# Editing a minibinder against YbaZ

A tryptophan stands on a helix of YbaZ, a DNA base-flipping protein from Gammaproteobacteria. The site around it mixes leucines and arginines and extends to a loop bearing proline, aspartate and threonine. Our binder has 64 residues and presents two helices joined by a loop.

Target sequence: MYLVLAQVPPGQVVSYGQLAELAGLGRAARWVGRTLSQLPVDTRLPWHRVLGAGGRISLPADSPGGREQRARLREEGVLLHNDRVDIRRHGWLTAK

Starting binder: SKKLEKLFKRFLKLFREALDGYAEGELTEKEFIKMIKFIIAIFKEELKRIIEEEKKKKKKKKQQ

Structure prediction before any mutation:
């Protein structure tokens, strides 16, 4: 069993729907999101690289998790505009 | 250890929530099984991390 989440490289992103589809969980994307929300603070898994549809960051900017996610993405060179990431530029498996 | 306890408690919650989703009809049986496999895979990665950290701490003590 190969954990797809662990394979998302720095500077690249996936959506919850894409991650769920790759893991065989198709329409259960929100259950994937619930699972990721329970990761330990010191996890090495790249939860911050998982976004909502269209590259939207769903965690509020004024929440601790939302601030952390945005900070990690910026450190990796991911460009954010209006709480969105350009999937064409930064999408794992969808970028050329 | 405290890290191990916290990890286990978090994952027990995830297993219970997935079971509840299945029992309430929100997840099909097929989806439930796949969700359990997904949670297990994540748990194994986090457990591996904790084991590796414990080994590093033991090596540092021996070198002192």
């Amino acid at each position: 069993m190969y954990l797809v989440l662990a394979q998302v490289p720095p500077g690249q992103v996936v959506s919850y729907g894409q991650l769920a589809e790759l893991a065989g969980l198709g329409r259960a994307a929100r259950w994937v999101g619930r699972t990721l929300s329970q990761l330990p603070v010191d996890t090495r898994l790249p939860w911050h690289r998982v976004l909502g549809a269209g590259g939207r960051i769903s965690l509020p900017a004024d929440s601790p998790g939302g601030r952390e996610q945005r900070a990690r993405l910026r450190e990796e060179g991911v460009l954010l505009h209006n709480d969105r990431v350009d999937i064409r530029r930064h999408g794992w498996l969808t970028a050329k | 250890s405290k890290k191990l306890e916290k990890l286990f408690k978090r994952f027990l919650k995830l297993f219970r929530e997935a079971l509840d989703g299945y029992a309430e009809g929100e997840l099909t049986e097929k989806e439930f099984i796949k969700m359990i496999k997904f949670i297990i895979a994540i748990f194994k990665e986090e457990l591996k991390r904790i084991i590796e950290e414990e080994k590093k701490k033991k090596k540092k003590k021996k070198q002192q």

Nothing here is measured at the bench: structures and effects on binding alike are computed. Each candidate is compared with the parent sequence, the best design up to that point.

## E45D

Q: The binder's Glu45, in helix 2, rests against target Leu3. How does predicted affinity change with E45D?

A: It falls, and no reliable pose emerges. Aspartate keeps the charge but is one carbon shorter, so it may offer the leucine less nonpolar surface.

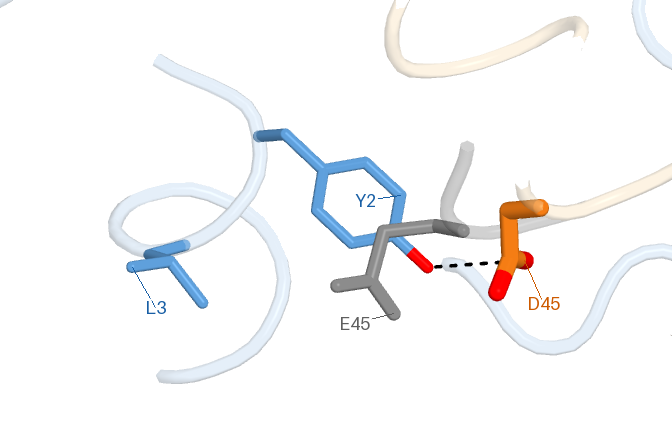
E45D beside target Tyr2 and Leu3, with the old side chain gray, the new one orange and target residues blue. Throughout, dashed lines are the polar contacts of just the one model drawn; a bond that most other predictions lack is treated as absent in the text.

## K3M/L27A

Q: Binder Lys3, in helix 1, forms a salt bridge with target Asp42, and Leu27, in the binder's loop, touches target Trp31. Does K3M/L27A undermine what the parent sequence does well?

A: Yes, predicted binding weakens, and the binder's placement becomes uncertain. Removing the charge or trimming the leucine could each be responsible.

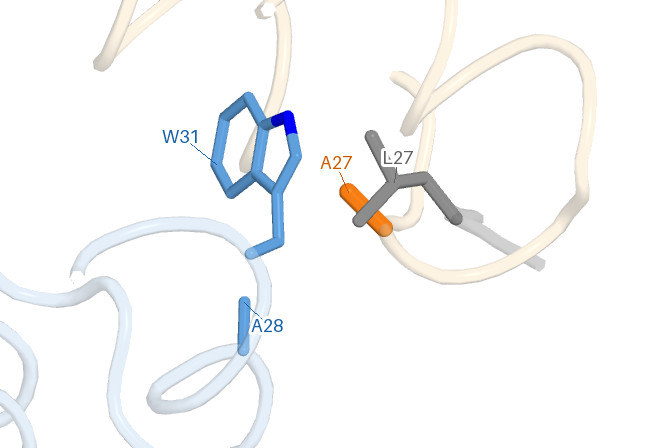
L27A near target Ala28 and Trp31.

## L14Q/K37A

Q: Binder Leu14, in helix 1, lies against target Thr35 and Gln38, while Lys37, in helix 2, has no lasting contact. What does L14Q/K37A do to affinity?

A: It raises predicted affinity greatly, and this becomes the parent sequence. Binder Gln14 and Glu17 now both hydrogen-bond to target Gln38, while Ala37 has no steady partner. Elsewhere, binder Phe38 trades target Leu25 for Leu36, and binder Lys34 loses a hydrogen bond to the target backbone. An amide plausibly suits this polar patch better than leucine, though neither edit is tested alone.

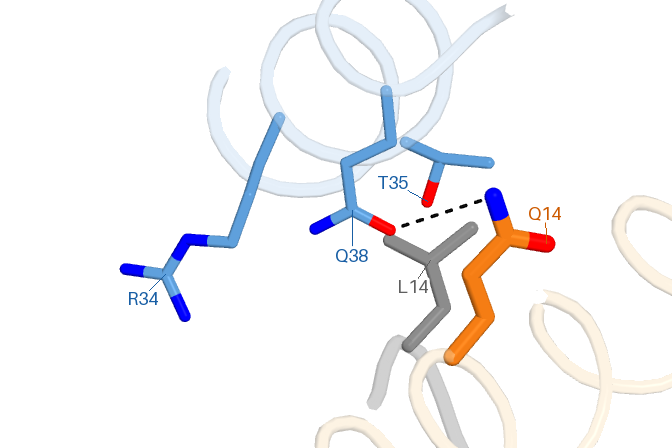
L14Q with target Arg34, Thr35 and Gln38.

## K13Q/E45K

Q: Binder Lys13, in helix 1, grazes target Gln38, and binder Glu45 now meets target Leu3 and Leu45. Should K13Q/E45K improve, impair or maintain binding?

A: It is predicted to impair binding severely, with no trustworthy pose to inspect. Lysine may sit poorly beside the two leucines, but the edits are not separated.

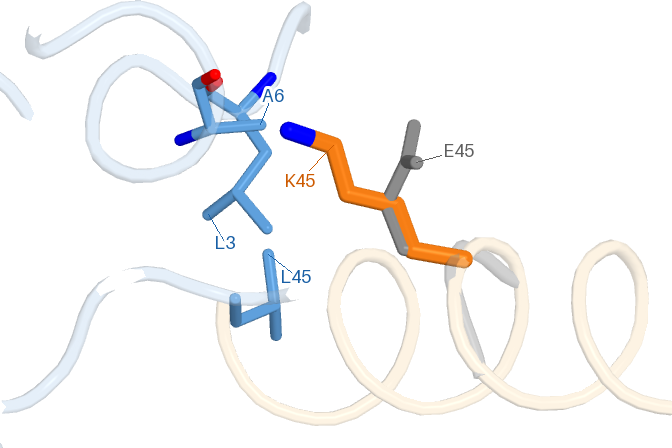
E45K laid onto the parent sequence's pose, with target Leu3, Ala6 and Leu45.

## R10H

Q: Binder Arg10, in helix 1, lies along target Gln38 and Pro40. How does predicted affinity respond to R10H?

A: It drops sharply, and the complex cannot be placed reliably. A rigid ring may fit badly where a flexible chain lay.

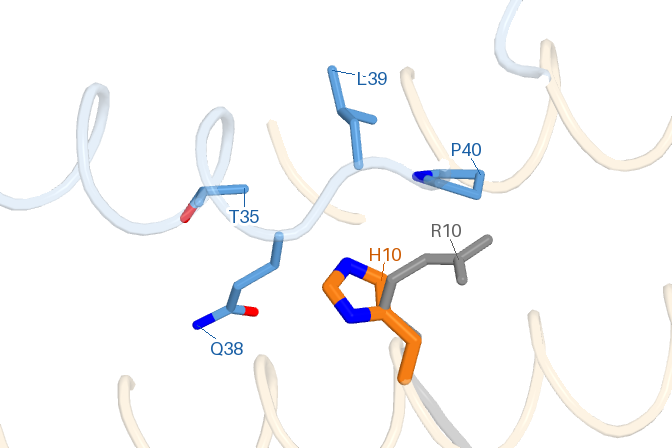
R10H overlaid on the parent sequence's pose, with target Thr35, Gln38, Leu39 and Pro40.

## R10T/E31Q/E45V

Q: Binder Arg10 touches target Gln38 and Pro40. In binder helix 2, Glu31 pairs with target Arg27, and Glu45 meets target Leu3 and Leu45. Does R10T/E31Q/E45V undermine this interface?

A: No, it builds on it: predicted binding improves, and all three edits carry forward. Thr10 only brushes target Gln38, Gln31 touches target Leu25 and hydrogen-bonds to its backbone, and Val45 sits against target Leu45. Valine may suit that greasy neighbour better than a charged group, though no single edit can take the credit. Arginine at binder position 10 is evidently dispensable in this combination.

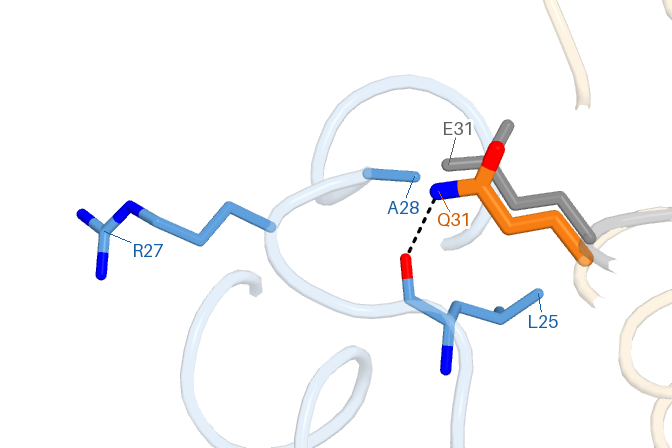
E31Q with target Leu25, Arg27 and Ala28.

## E46L

Q: Binder Glu46, in helix 2, nestles against target Pro40 and Thr43 and hydrogen-bonds to the latter. What does E46L do to affinity?

A: It lowers predicted affinity steeply, leaving no dependable pose. Leucine's side chain cannot accept that hydrogen bond, which is the likely cost.

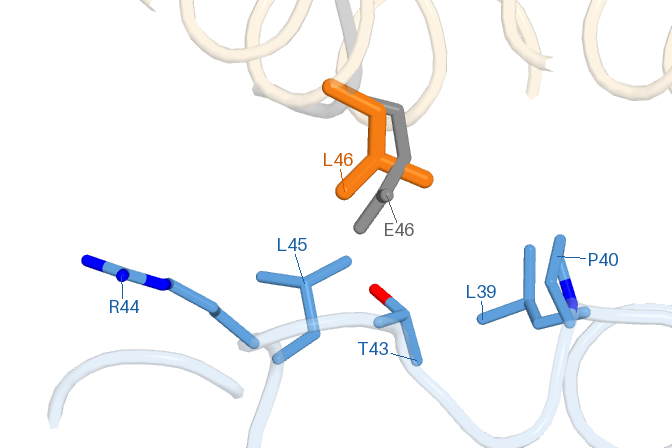
E46L beside the target loop around Pro40 and Thr43.

## L27W/A41D/E53Q

Q: Binder Leu27 touches target Trp31. In binder helix 2, Ala41 meets target Met1 and Leu3, while Glu53 pairs with target Arg44 close to the like-charged Asp42. Would you expect L27W/A41D/E53Q to improve, impair or maintain binding?

A: Modelled binding is badly impaired. Trp27 contacts target Ala28 instead of Trp31, Asp41 lies against target Tyr2 and Leu3, and Gln53 gives up the salt bridge. Binder Glu17 switches from target Gln38 to Arg34, and binder Gln31 loses its hydrogen bond. A carboxylate against nonpolar groups is one plausible penalty among several.

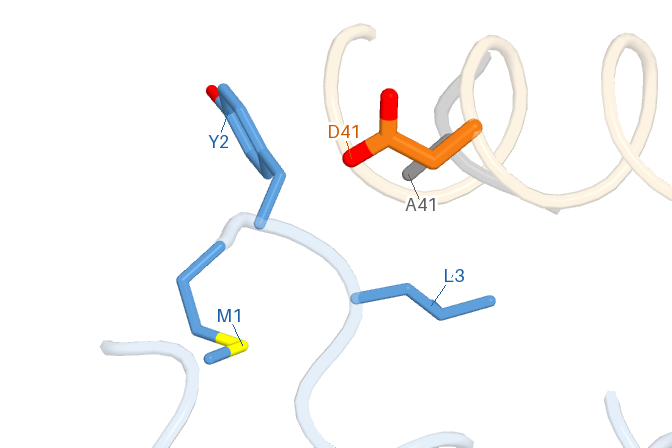
A41D with target Met1, Tyr2 and Leu3.

## F11Y/Q14T/A37K

Q: In binder helix 1, Phe11 has no regular target partner, while Gln14 hydrogen-bonds to target Gln38 and the backbone of Thr35. Binder Ala37 now touches target Met1. How does predicted affinity change with F11Y/Q14T/A37K?

A: It falls a long way, and the pose is unresolved. Threonine may be too short to make glutamine's bonds, although the other edits could contribute.

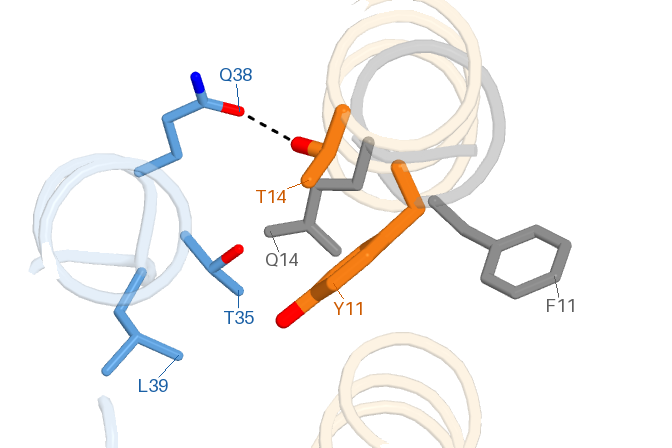
Q14T and F11Y near target Thr35, Gln38 and Leu39.

## A41M

Q: Binder Ala41 sets its methyl group against target Met1 and Leu3. Does A41M undermine the parent sequence's fit?

A: Yes, computed binding is weaker. Met41 keeps both neighbours and adds target Tyr2, so the contacts alone do not explain the loss. The position may simply prefer a small residue.

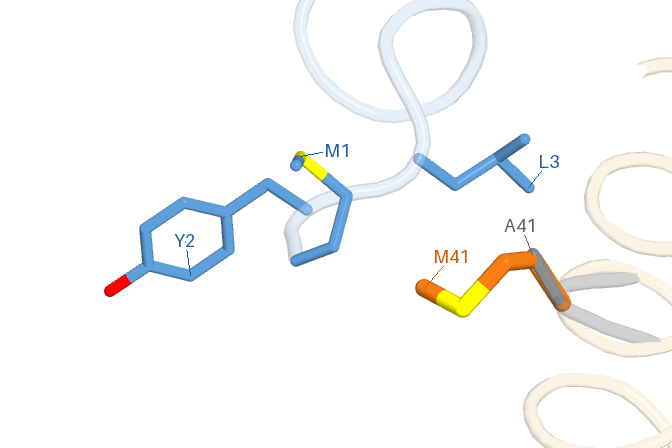
A41M with target Met1, Tyr2 and Leu3.

## K13Q/M35Q

Q: Binder Lys13 skims target Gln38, and Met35, in binder helix 2, contacts target Leu25, Trp31 and Thr35. What does K13Q/M35Q do to affinity?

A: Nothing meaningful: predicted affinity holds steady, and the parent sequence stays. Gln13 remains peripheral. Gln35 keeps target Trp31, loses Leu25 and hydrogen-bonds to Thr35, perhaps an even trade. This also points toward E45K as the trouble in K13Q/E45K.

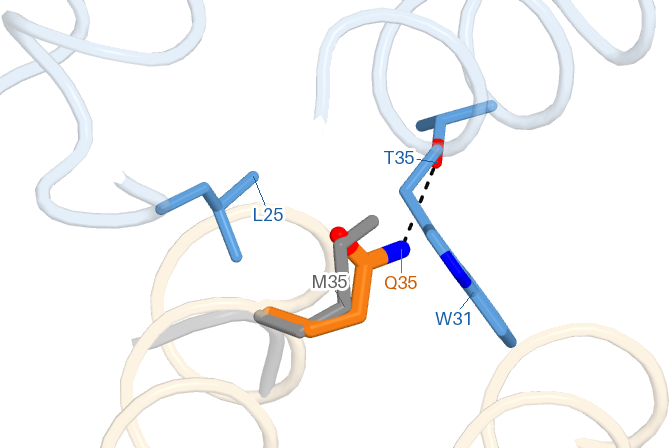
M35Q among target Leu25, Trp31 and Thr35.

## E26D

Q: Glu26, in the binder's loop, forms a salt bridge with target Arg30 and leans on target Trp31. Is E26D likely to improve, impair or maintain binding?

A: It roughly maintains predicted binding and is not carried forward. Asp26 loses the bridge and scarcely reaches the tryptophan, suggesting that these contacts add little.

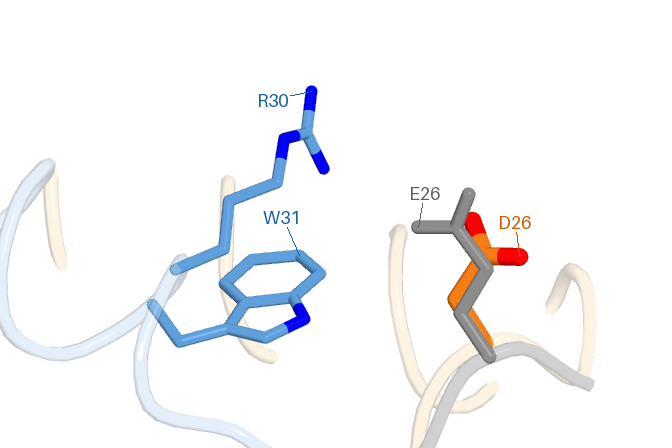
E26D beside target Arg30 and Trp31.

## E46H

Q: Binder Glu46 touches target Pro40 and hydrogen-bonds to target Thr43. Which way does predicted affinity move with E46H?

A: It plunges, with no credible pose. Histidine can form hydrogen bonds, but it probably lacks the reach or charge that suits this loop.

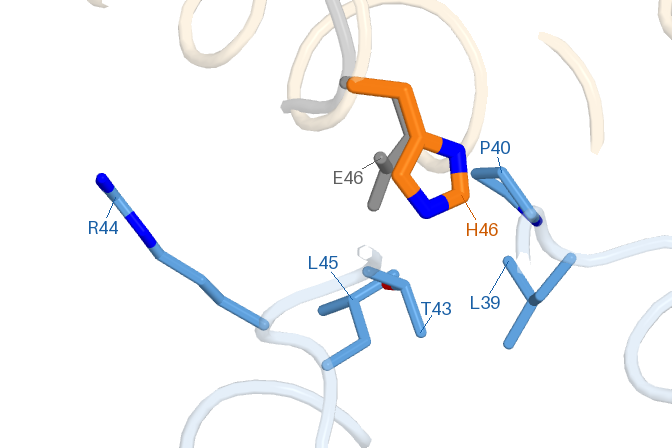
E46H laid onto the parent sequence's pose, near target Pro40, Thr43 and Arg44.

## F38M

Q: Binder Phe38, in helix 2, sits among target Leu3, Val32 and Thr35. Does F38M undermine what the parent sequence achieves?

A: Yes, predicted binding suffers greatly, and no clear arrangement emerges. Methionine is also hydrophobic, but its slim, flexible chain probably cannot fill the space as the ring does.

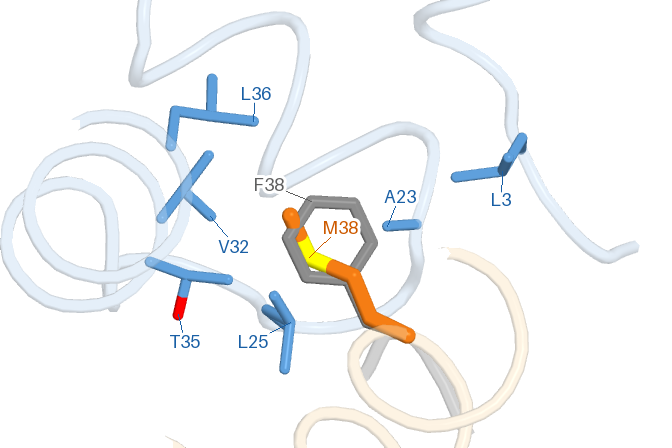
F38M among target Leu3, Ala23, Leu25, Val32, Thr35 and Leu36.

## M35K/E46D

Q: Binder Met35 contacts target Leu25, Trp31 and Thr35, while binder Glu46 engages target Pro40 and Thr43. What does M35K/E46D do to affinity?

A: It lowers predicted affinity heavily, and the pose is uncertain. Lysine may bring charge into a mostly nonpolar patch, aspartate may fall short of target Thr43, or both.

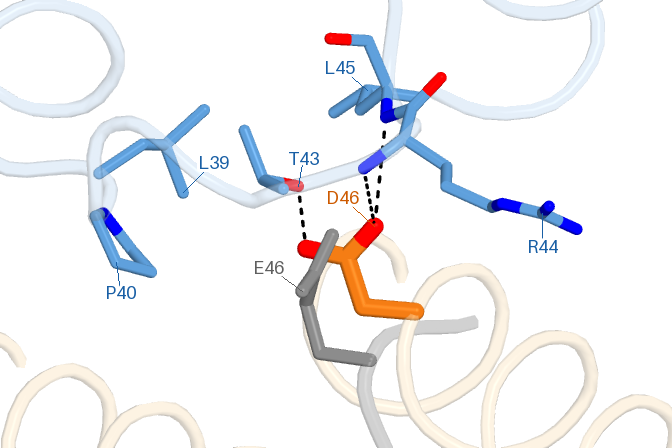
E46D beside the target loop from Leu39 to Leu45.

## M35L

Q: Binder Met35 lies across target Leu25, Trp31 and Thr35. Should M35L improve, impair or maintain binding?

A: It improves predicted binding and is kept. Leu35 holds target Leu25 and Trp31 but releases Thr35. Binder Phe38 regains target Leu36, and binder Gln14 settles against target Gln38. The branched, less flexible leucine may help these side chains seat better.

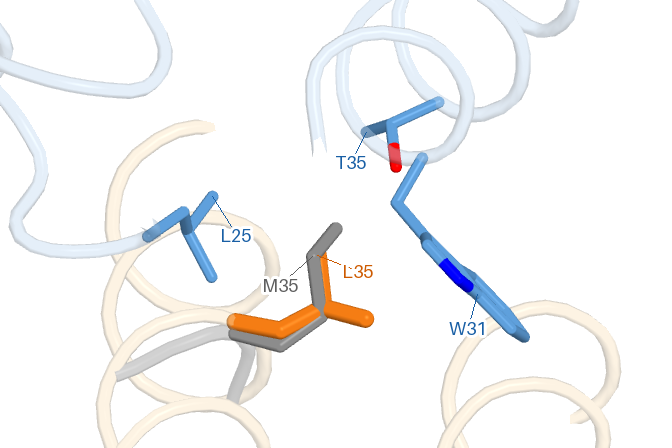
M35L among target Leu25, Trp31 and Thr35.

## R10T/L14Q/E31Q/M35L/K37A/E45V

The best design overall carries these six edits. It is predicted to bind far better than the start, and its interface is modelled with confidence.

Final binder: SKKLEKLFKTFLKQFREALDGYAEGELTEKQFIKLIAFIIAIFKVELKRIIEEEKKKKKKKKQQ

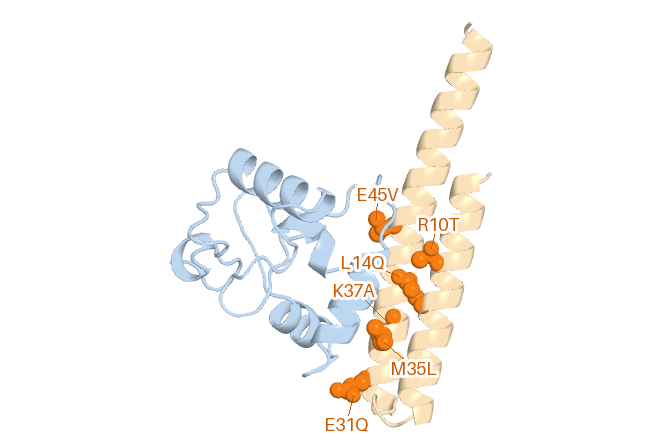
The final complex, with the target pale blue, the binder pale orange and side chains that differ from the start as orange spheres.

What does YbaZ want from a binder? The predictions favor a nonpolar face on helix 2. Its clearest preferences are an aromatic Phe38 against target Leu3, Val32, Thr35 and Leu36, a leucine at binder position 35 against target Leu25 and Trp31, and a small Ala41 beside target Leu3. Binder Ile42 and Val45 extend that face to target Leu45.

Around it, they favor polar side chains with enough reach, above all binder Glu46 for target Thr43. Glutamines at binder positions 14 and 31, bonding to target Gln38 and the Leu25 backbone respectively, also appear suitable, though each is tested only alongside other edits. The predictions argue against replacing binder Phe38 or Glu46, enlarging Ala41, or placing histidine at 10 or aspartate at 45. More tentatively, they discourage replacing binder Leu27 or putting lysine at 35 or 45.